Designing a minibinder against a 2Fe-2S cluster binding protein

The target is a protein from Pseudomonadota bacteria that contains a 2Fe-2S iron-sulfur cluster binding domain. Its site spans helices and loops, mixing acidic side chains with cysteines and hydrophobic patches.

Target sequence: MPTIKYIEANGTEHEVEVAVGENLMQAALDNMINGILGDCGGACACATCHCYVDDAWTGKIPAADDVEKDLLDMAVDPQENSRLACQIIVSEDMDGLTLRLPESQF

Starting binder, 90 residues: DEEWKYELMRLVMEYAARVAVAARAGASKEEFRRLMLEFREAYRRHVEKYGVEVVSDEELLEVLEDIDRAESGYAHRILSLFKRIVKRLR

The two are predicted to dock like this:
């Protein structure tokens, strides 16, 4: 199982093993990581799972589609490396993927 | 004072999620029109409850008109309105 690293806004780090096929919002919720809300109910369409993908990884994961890009414009403090965690589905090549979490989702 | 902002933000995010799901499902223009009409009704109840109008009813009707005239990009048009609302709340 790939190990994913989450870094909360206050600097707290979590390294969690995530099953292939699971999304990164659900993995954060399952591990009680602060900074991600699960309001989308698995529909993978809400702007409350906003995260920043480490620059080393942005070119190595599937890109955001147009709908995700529109939702990201509504997120707090969107950046070029912003993604919705529910849209990142874990694959075998994501071991060491690092996400930073915003201070708030609203 | 801040309760109305929080409730409006939640309303917007709820409908943004529904619009995104519809877009990914390849929904018809009629479905997007229906979602926009539902949002408008819920928004008007919010304005009635709190007495605060962040966007005018005219702005909402303009989006409905734009959807009717368009041949594509229905979700983007609705989400652009929602972005304006969110920006005005922040």
């Amino acid at each position: 199982m790939p190990t994913i690293k989450y870094i909360e806004a206050n600097g707290t780090e979590h390294e969690v093993e995530v099953a292939v096929g699971e999304n990164l919002m659900q993995a954060a919720l399952d591990n009680m990581i602060n900074g991600i809300l699960g309001d989308c109910g698995g529909a993978c369409a809400c702007a409350t799972c906003h995260c920043y993908v480490d620059d080393a990884w942005t070119g190595k994961i599937p890109a955001a589609d147009d709908v995700e890009k529109d939702l990201l414009d509504m997120a707090v403090d969107p950046q070029e490396n912003s993604r919705l965690a529910c849209q990142i589905i874990v694959s075998e090549d994501m071991d060491g993927l690092t996400l930073r979490l915003p201070e708030s989702q609203f | 004072d801040e309760e109305w902002k929080y409730e409006l933000m939640r309303l917007v995010m709820e409908y943004a999620a529904r619009v995104a799901v519809a877009a990914r499902a390849g929904a018809s223009k009629e479905e997007f029109r229906r979602l926009m009409l539902e949002f408008r009704e819920a928004y008007r109840r919010h304005v009635e409850k709190y007495g605060v109008e962040v966007v005018s009813d005219e702005e909402l009707l303009e989006v409905l008109e734009d959807i009717d005239r368009a041949e594509s990009g229905y979700a983007h048009r609705i989400l652009s309105l929602f972005k304006r609302i969110v920006k005005r709340l922040r």

At the outset, binder helix 1 reaches target D39, A45, A47, D65, V67, M74, Q87 and F106, while helix 4 lies against target D70, D73 and M74. Every structure and binding outcome here is computed, and none is measured. Each step makes one or more swaps in the working design, the best binder so far, and is compared with it.

Step 1. Binder L79, in helix 4, rests against target D70. What consequence does L79R have for binding?

Prediction: Binding becomes weaker, so L79 stays. The arginine only grazes target D70, the binder shifts, and hydrogen bonds from binder R24 to target Q87 and binder H76 to target D70 disappear. Despite the nearby acid, this position seems to suit a more compact, nonpolar side chain.

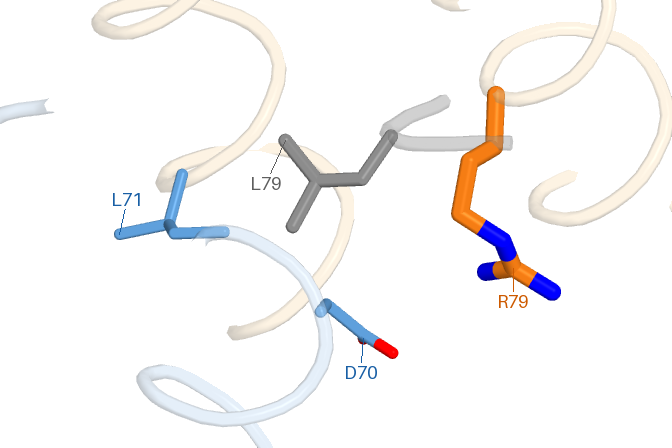
L79R beside target D70 and L71, with the old side chain gray, the new one orange and target residues blue. In every panel, a dashed line is a polar contact in that particular model; a bond that most other predictions lack is treated as absent in the text.

Step 2. In binder helix 1, A17 touches target A45, while R24 forms a salt bridge with target D65, touches V67 and hydrogen-bonds to Q87. Could A17G with R24Y boost affinity?

Prediction: Yes, it likely does, and both swaps are kept. The glycine makes only glancing contacts, but the tyrosine lies against target D65, V67 and Q87, hydrogen-bonding to D65, Q87 and the E68 backbone. Its broad ring plausibly helps, though the two effects cannot be separated.

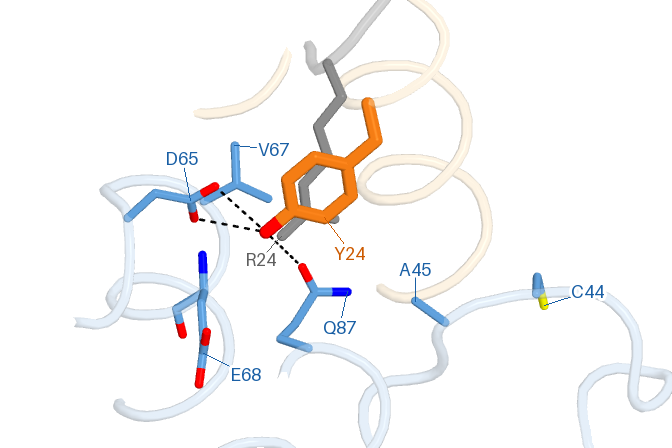
R24Y with target D65, V67, E68 and Q87.

Step 3. Binder G17 skims target A45, C46 and A47, and binder H76, in helix 4, hydrogen-bonds to target D70. What is the binding outcome of G17R with H76G?

Prediction: A reduction, and neither is kept. The arginine finds little to hold, the glycine gives up the hydrogen bond, and binder R10 loses its salt bridge to target D39. Either swap could be responsible.

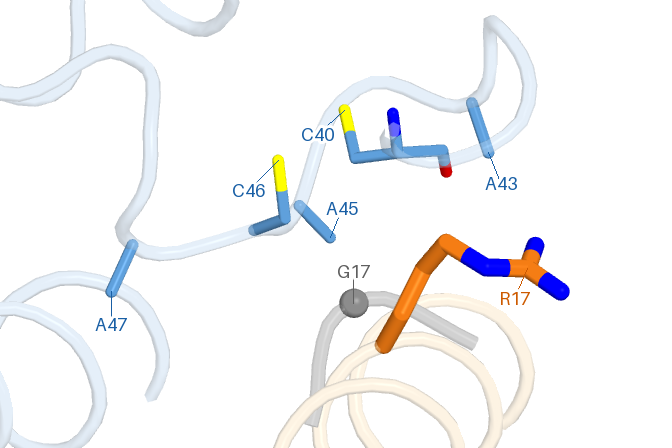
G17R with target C40, A43 and A45.

Step 4. Binder A16, within helix 1, lightly brushes target A47, L71 and M74. How does binding shift, if at all, with A16P?

Prediction: It shifts sharply downward, so A16 stays. The proline touches target M74, but binder M13 and V86 both lose that residue. Proline lacks the backbone hydrogen that a helix needs, so it probably distorts helix 1.

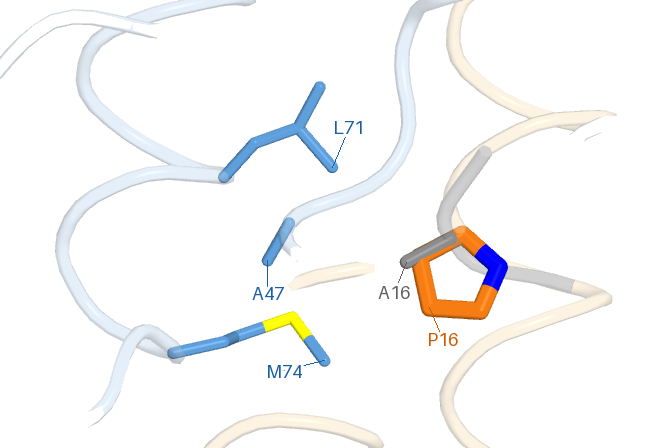
A16P with target A47, L71 and M74.

Step 5. Binder A20, in helix 1, sits against target L71. Is A20G worse at binding than the working design?

Prediction: No, they are comparable, and A20 remains. Glycine loosens this contact and the binder's R10 salt bridge goes, but binder A16 now meets target M74 and binder A23 meets target V67, perhaps compensating.

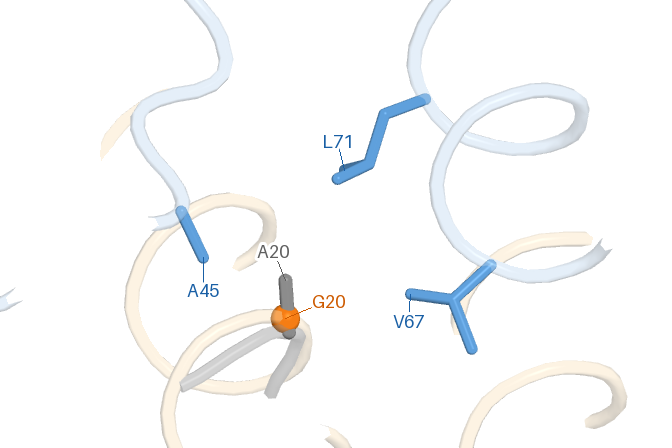
A20G with target A45, V67 and L71.

Step 6. Binder S72 lies in a loop, without lasting target contact. What does S72E do to binding?

Prediction: Binding is essentially unchanged, and the swap is dropped. Binder M13 loses contact with target F106, but the glutamate also stays clear of the target, which may be why its charge matters little.

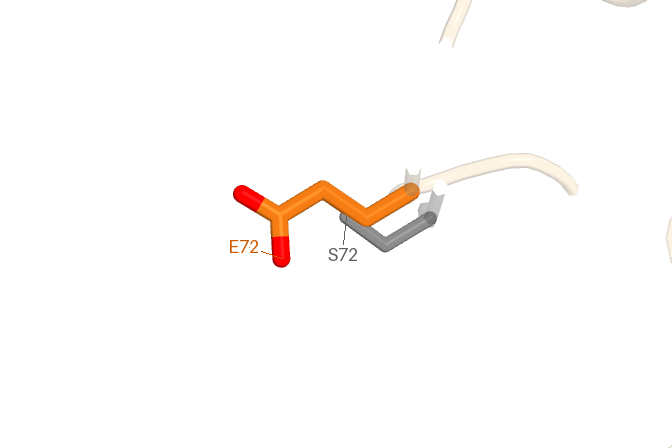
S72E, with no target residue close enough to draw.

Step 7. Binder A23, in helix 1, just reaches target V67. Could A23K strengthen binding?

Prediction: No, it likely reduces binding, so A23 stays. The lysine forms a salt bridge with target D70, but the binder moves. Despite new contacts with target L37 and V67, binder R10 and M13 leave target F106, and binder Y24 loses its hydrogen bond to target D65. The new charge pair apparently costs more than it returns.

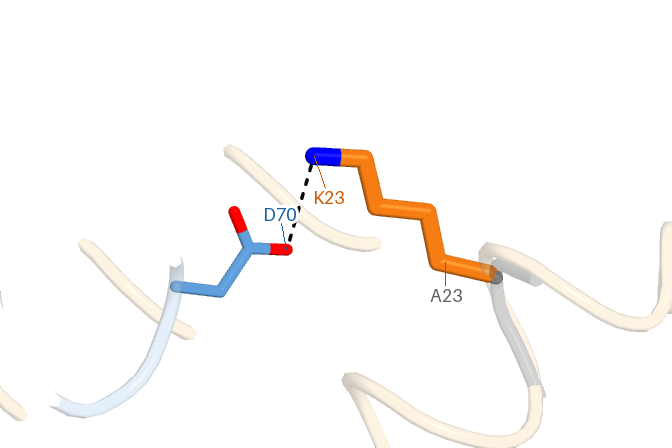
A23K with target D70, the old binder laid onto the new pose.

Step 8. Binder S80, in helix 4, does not consistently touch the target. What is the binding outcome of S80N?

Prediction: No meaningful shift, and S80 remains. Asparagine makes no lasting contact either, so this looks like a neutral exchange of small polar groups.

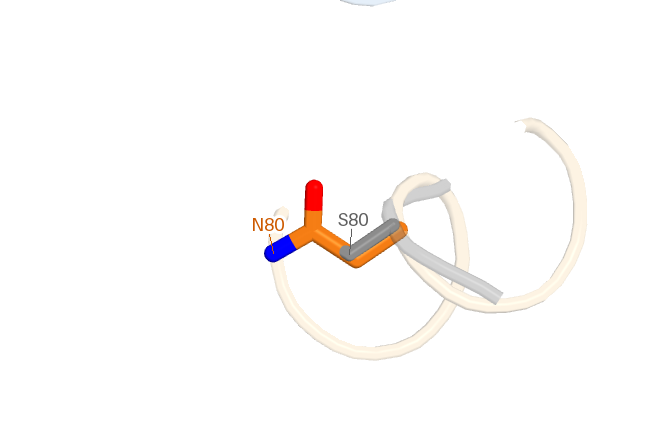
S80N, with no target residue near enough to show.

Step 9. Binder Y6, early in helix 1, leans on target F106. How does binding shift, if at all, with Y6H?

Prediction: It does not appreciably shift, and Y6 is retained. The histidine has no stable partner, suggesting that the tyrosine's contact contributes little in this design.

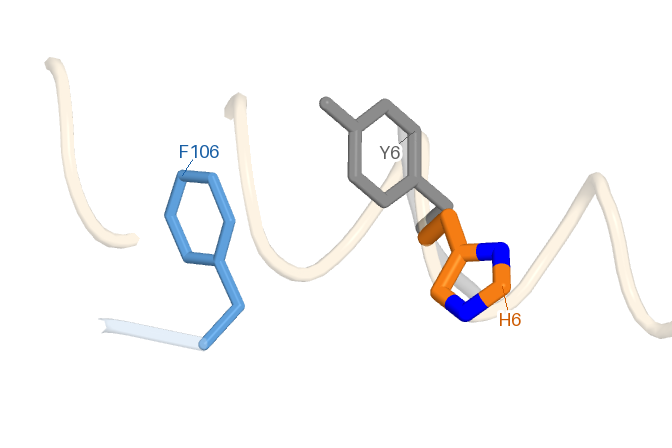
Y6H with target F106.

Step 10. Binder Y6 touches target F106, binder Y24 hydrogen-bonds to target D65, E68 and Q87, and binder H76 to target D70. Is the variant with Y6I, Y24F and H76F worse at binding than the working design?

Prediction: Yes, worse, and all are discarded. Binder F24 rests on target A45, V67 and Q87 without hydrogen bonds, binder I6 disengages, and binder F76 merely brushes target D70. The binder's R10 salt bridge also goes. Lost polar contacts are a plausible cause, but no single swap can be blamed.

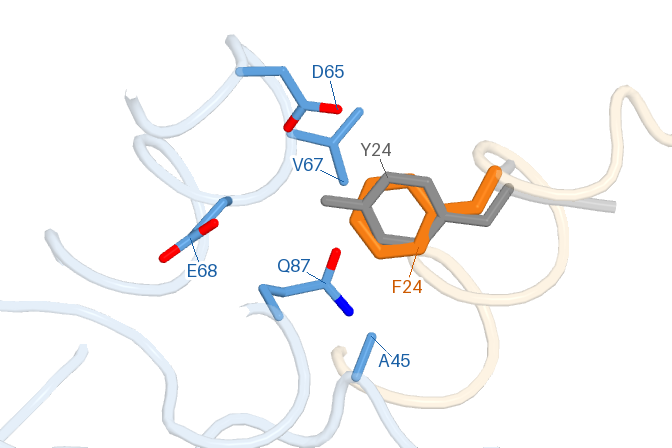
Y24F with target A45, D65, V67, E68 and Q87.

Step 11. Binder Y24 covers target D65, V67 and Q87, while binder Y15 in helix 1 and G73 in a loop have no regular partners. What consequence do Y15F, Y24W and G73E together have for binding?

Prediction: Binding becomes stronger, and all three join the working design. The tryptophan spreads across target C46, V67, E68 and Q87 and hydrogen-bonds to D65. Binder R18 gains target A43 and binder A23 gains target V67, although the R10 salt bridge is lost. Binder F15 and E73 stay off the interface, so the larger ring is the likeliest contributor, though it is not tested alone here.

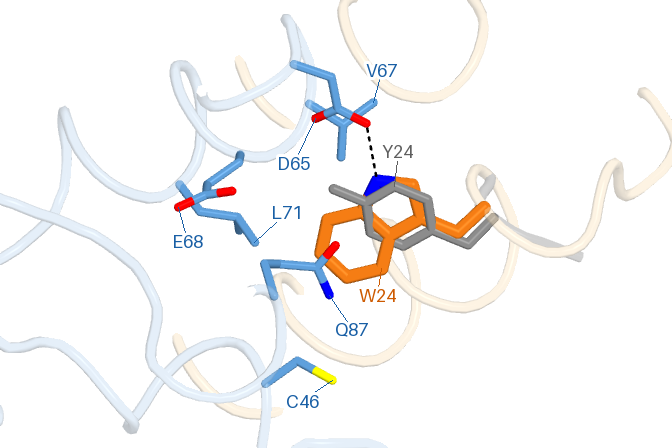
Y24W with target C46, D65, V67, E68 and Q87.

Step 12. Binder R69, in helix 3, makes no lasting target contact. Could R69E boost affinity?

Prediction: No, binding likely stays level, and R69 remains. The glutamate is equally unengaged, so the charge reversal is probably too remote to matter.

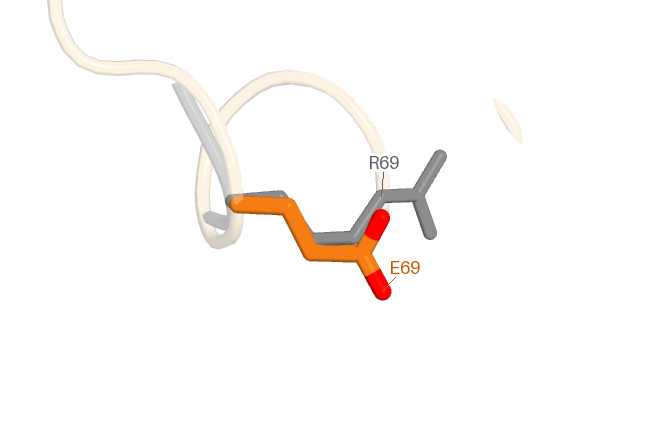
R69E, with no target residue within drawing range.

Step 13. Binder R18 touches target A43, and binder W24 covers the patch around target V67. In helix 4, binder K83 forms salt bridges with target D70 and D73 and touches M74. What is the binding outcome of R18L, W24S and K83D?

Prediction: A reduction, and none is kept. The leucine and serine lose the target, and the aspartate retains only target M74. New contacts elsewhere, including the restored R10 salt bridge, do not make up the difference. Removing the ring and placing an acid near two target acids could both hurt.

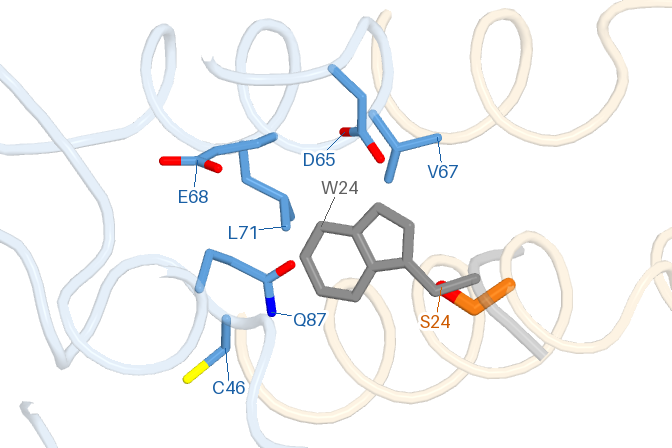
W24S with target C46, D65, V67, E68 and Q87.

Step 14. Along helix 1, binder M9, R18 and A20 touch target F106, A43 and L71, respectively. How does binding shift, if at all, with M9I, R18Y and A20D?

Prediction: It shifts steeply downward, and the swaps are dropped. The binder cannot be placed reliably, so there are no contacts to interpret. One guess is that a charged aspartate fits poorly against hydrophobic target L71.

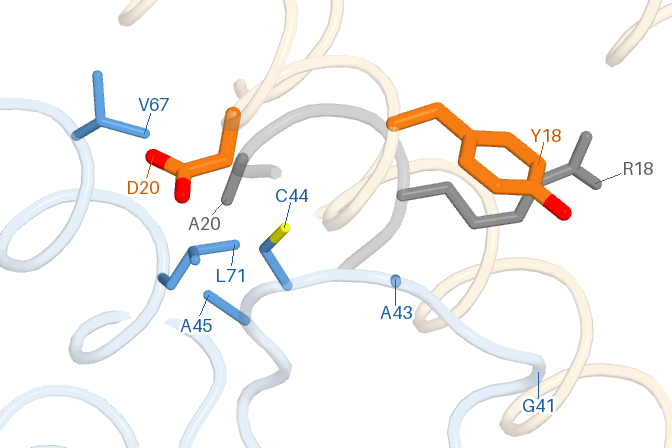
A20D and R18Y with target A43, A45, V67 and L71.

Step 15. In helix 1, binder E14 grazes target C44 and binder A23 touches target V67. The binder's terminal R90 hydrogen-bonds to the backbone of target M74 and A75 and lies against V76. Is the variant with E14K, A23I and R90G worse at binding than the working design?

Prediction: Yes, far worse, and none is kept. The isoleucine still meets target V67, but the lysine and glycine hold nothing. Binder R18, W24 and L79 lose target A43, C46 and D70, respectively. Losing the terminal anchor may matter, as may extra bulk at position 23.

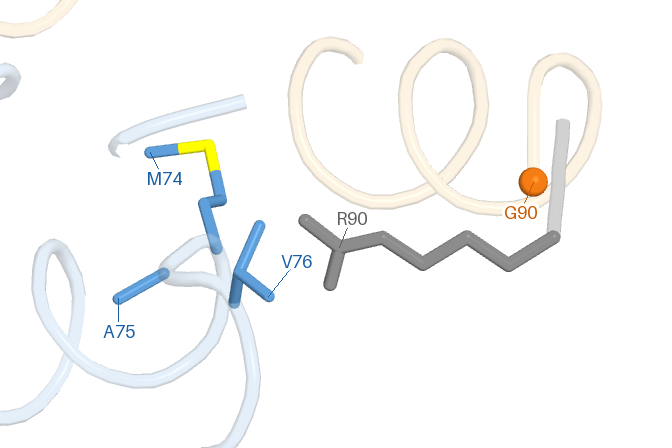
R90G with target M74, A75 and V76.

Step 16. Binder R18 rests on target A43. What consequence does R18Y alone have for binding?

Prediction: Essentially none, and R18 stays. Tyrosine makes the same contact. This points to M9I, A20D or the combination of swaps as the trouble in step 14.

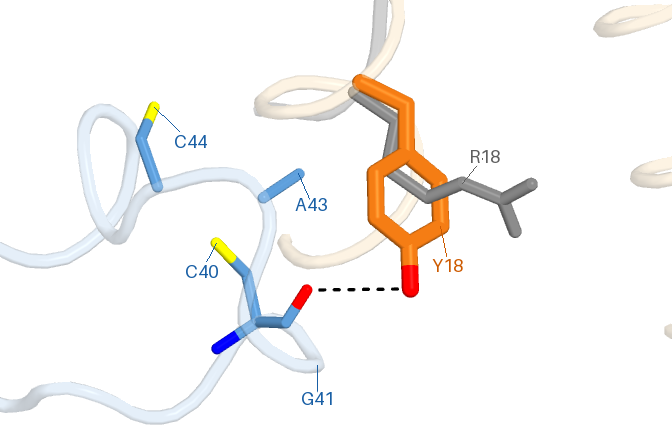
R18Y with target C40, G41, A43 and C44.

Step 17. Binder F82, in helix 4, presses against target M74. Could F82Q boost binding?

Prediction: No, it likely stays level, and F82 remains. Glutamine hardly reaches target M74 and binder L79 loses target L71, but binder A16 now meets the methionine, possibly offsetting the losses.

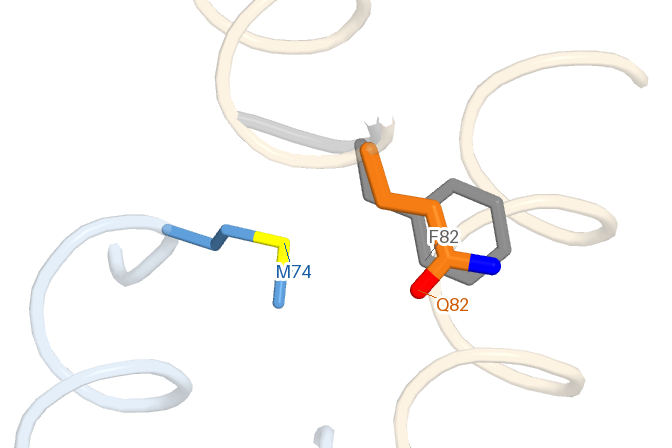
F82Q with target M74.

Step 18. Binder W24 lies across target C46, V67, E68 and Q87 and hydrogen-bonds to D65. What is the binding outcome of W24R?

Prediction: A reduction, so W24 stays. Arginine recovers its original contacts with target D65, V67 and Q87, but binder M13, R18 and A20 lose target M74, A43 and L71, respectively. This single swap suggests that broad aromatic coverage is worth more here than a salt bridge.

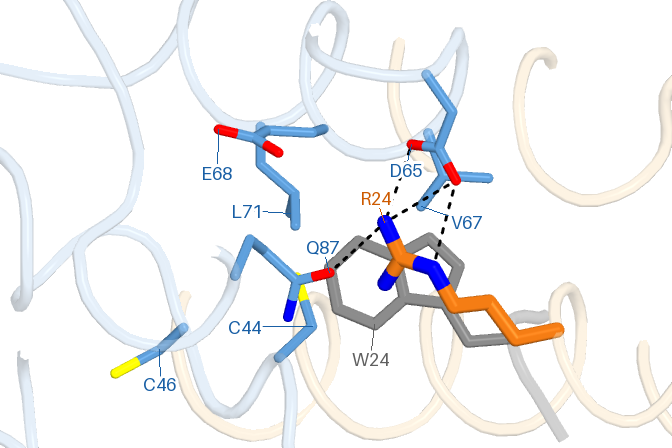
W24R with target C46, D65, V67, E68 and Q87.

Step 19. Binder Y6 still leans on target F106. How does binding shift, if at all, with Y6H in the current working design?

Prediction: It shifts upward, and the swap is kept. The histidine touches target F106 and D39 and hydrogen-bonds to D39, although binder M13 loses target M74 and binder R18 loses target A43. Its small polar ring seems to suit an acid beside an aromatic residue. The same swap is neutral in step 9, so the changes from step 11 may position it differently.

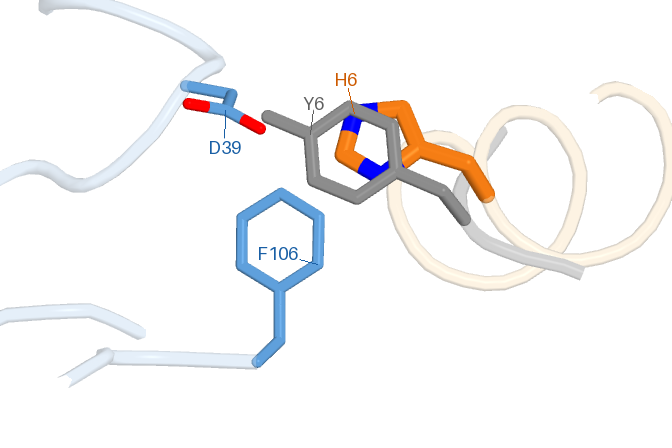
Y6H with target D39 and F106.

The best design carries Y6H, Y15F, A17G, R24W and G73E. It is predicted to bind far better than the start, with a confidently modelled interface.

Final sequence: DEEWKHELMRLVMEFAGRVAVAAWAGASKEEFRRLMLEFREAYRRHVEKYGVEVVSDEELLEVLEDIDRAESEYAHRILSLFKRIVKRLR

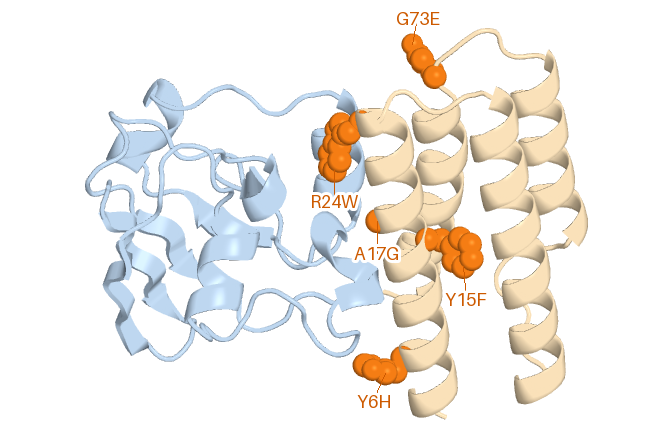
The whole final complex, with the target pale blue, the binder pale orange and side chains that differ from the start as orange spheres.

The predictions favor an interface carried by binder helices 1 and 4. On helix 1, they favor a large aromatic side chain that can donate a hydrogen bond at position 24, where tryptophan covers target C46, V67, E68, C86 and Q87 and bonds to D65. Small residues at binder positions 20 and 23 fit against target L71 and V67. Binder M9, R10 and M13 gather around target F106, and histidine at position 6 can add a bond to target D39, depending on the rest of the design.

On helix 4, the favored design meets the target's acids D70 and D73 with binder H76 and K83, and covers target L71 and M74 with nonpolar binder L79, F82 and V86, though position 82 tolerates glutamine. Binder R90 holds the target backbone just beyond. Support for H76, K83 and R90 comes from their contacts and from combined swaps only.

Single swaps at binder positions 69, 72 and 80, off the interface, make little predicted difference. The predictions disfavor proline at 16, long positive side chains at 23 or 79, trading the ring at 24 for a salt bridge and, less certainly, acids at 20 or 83.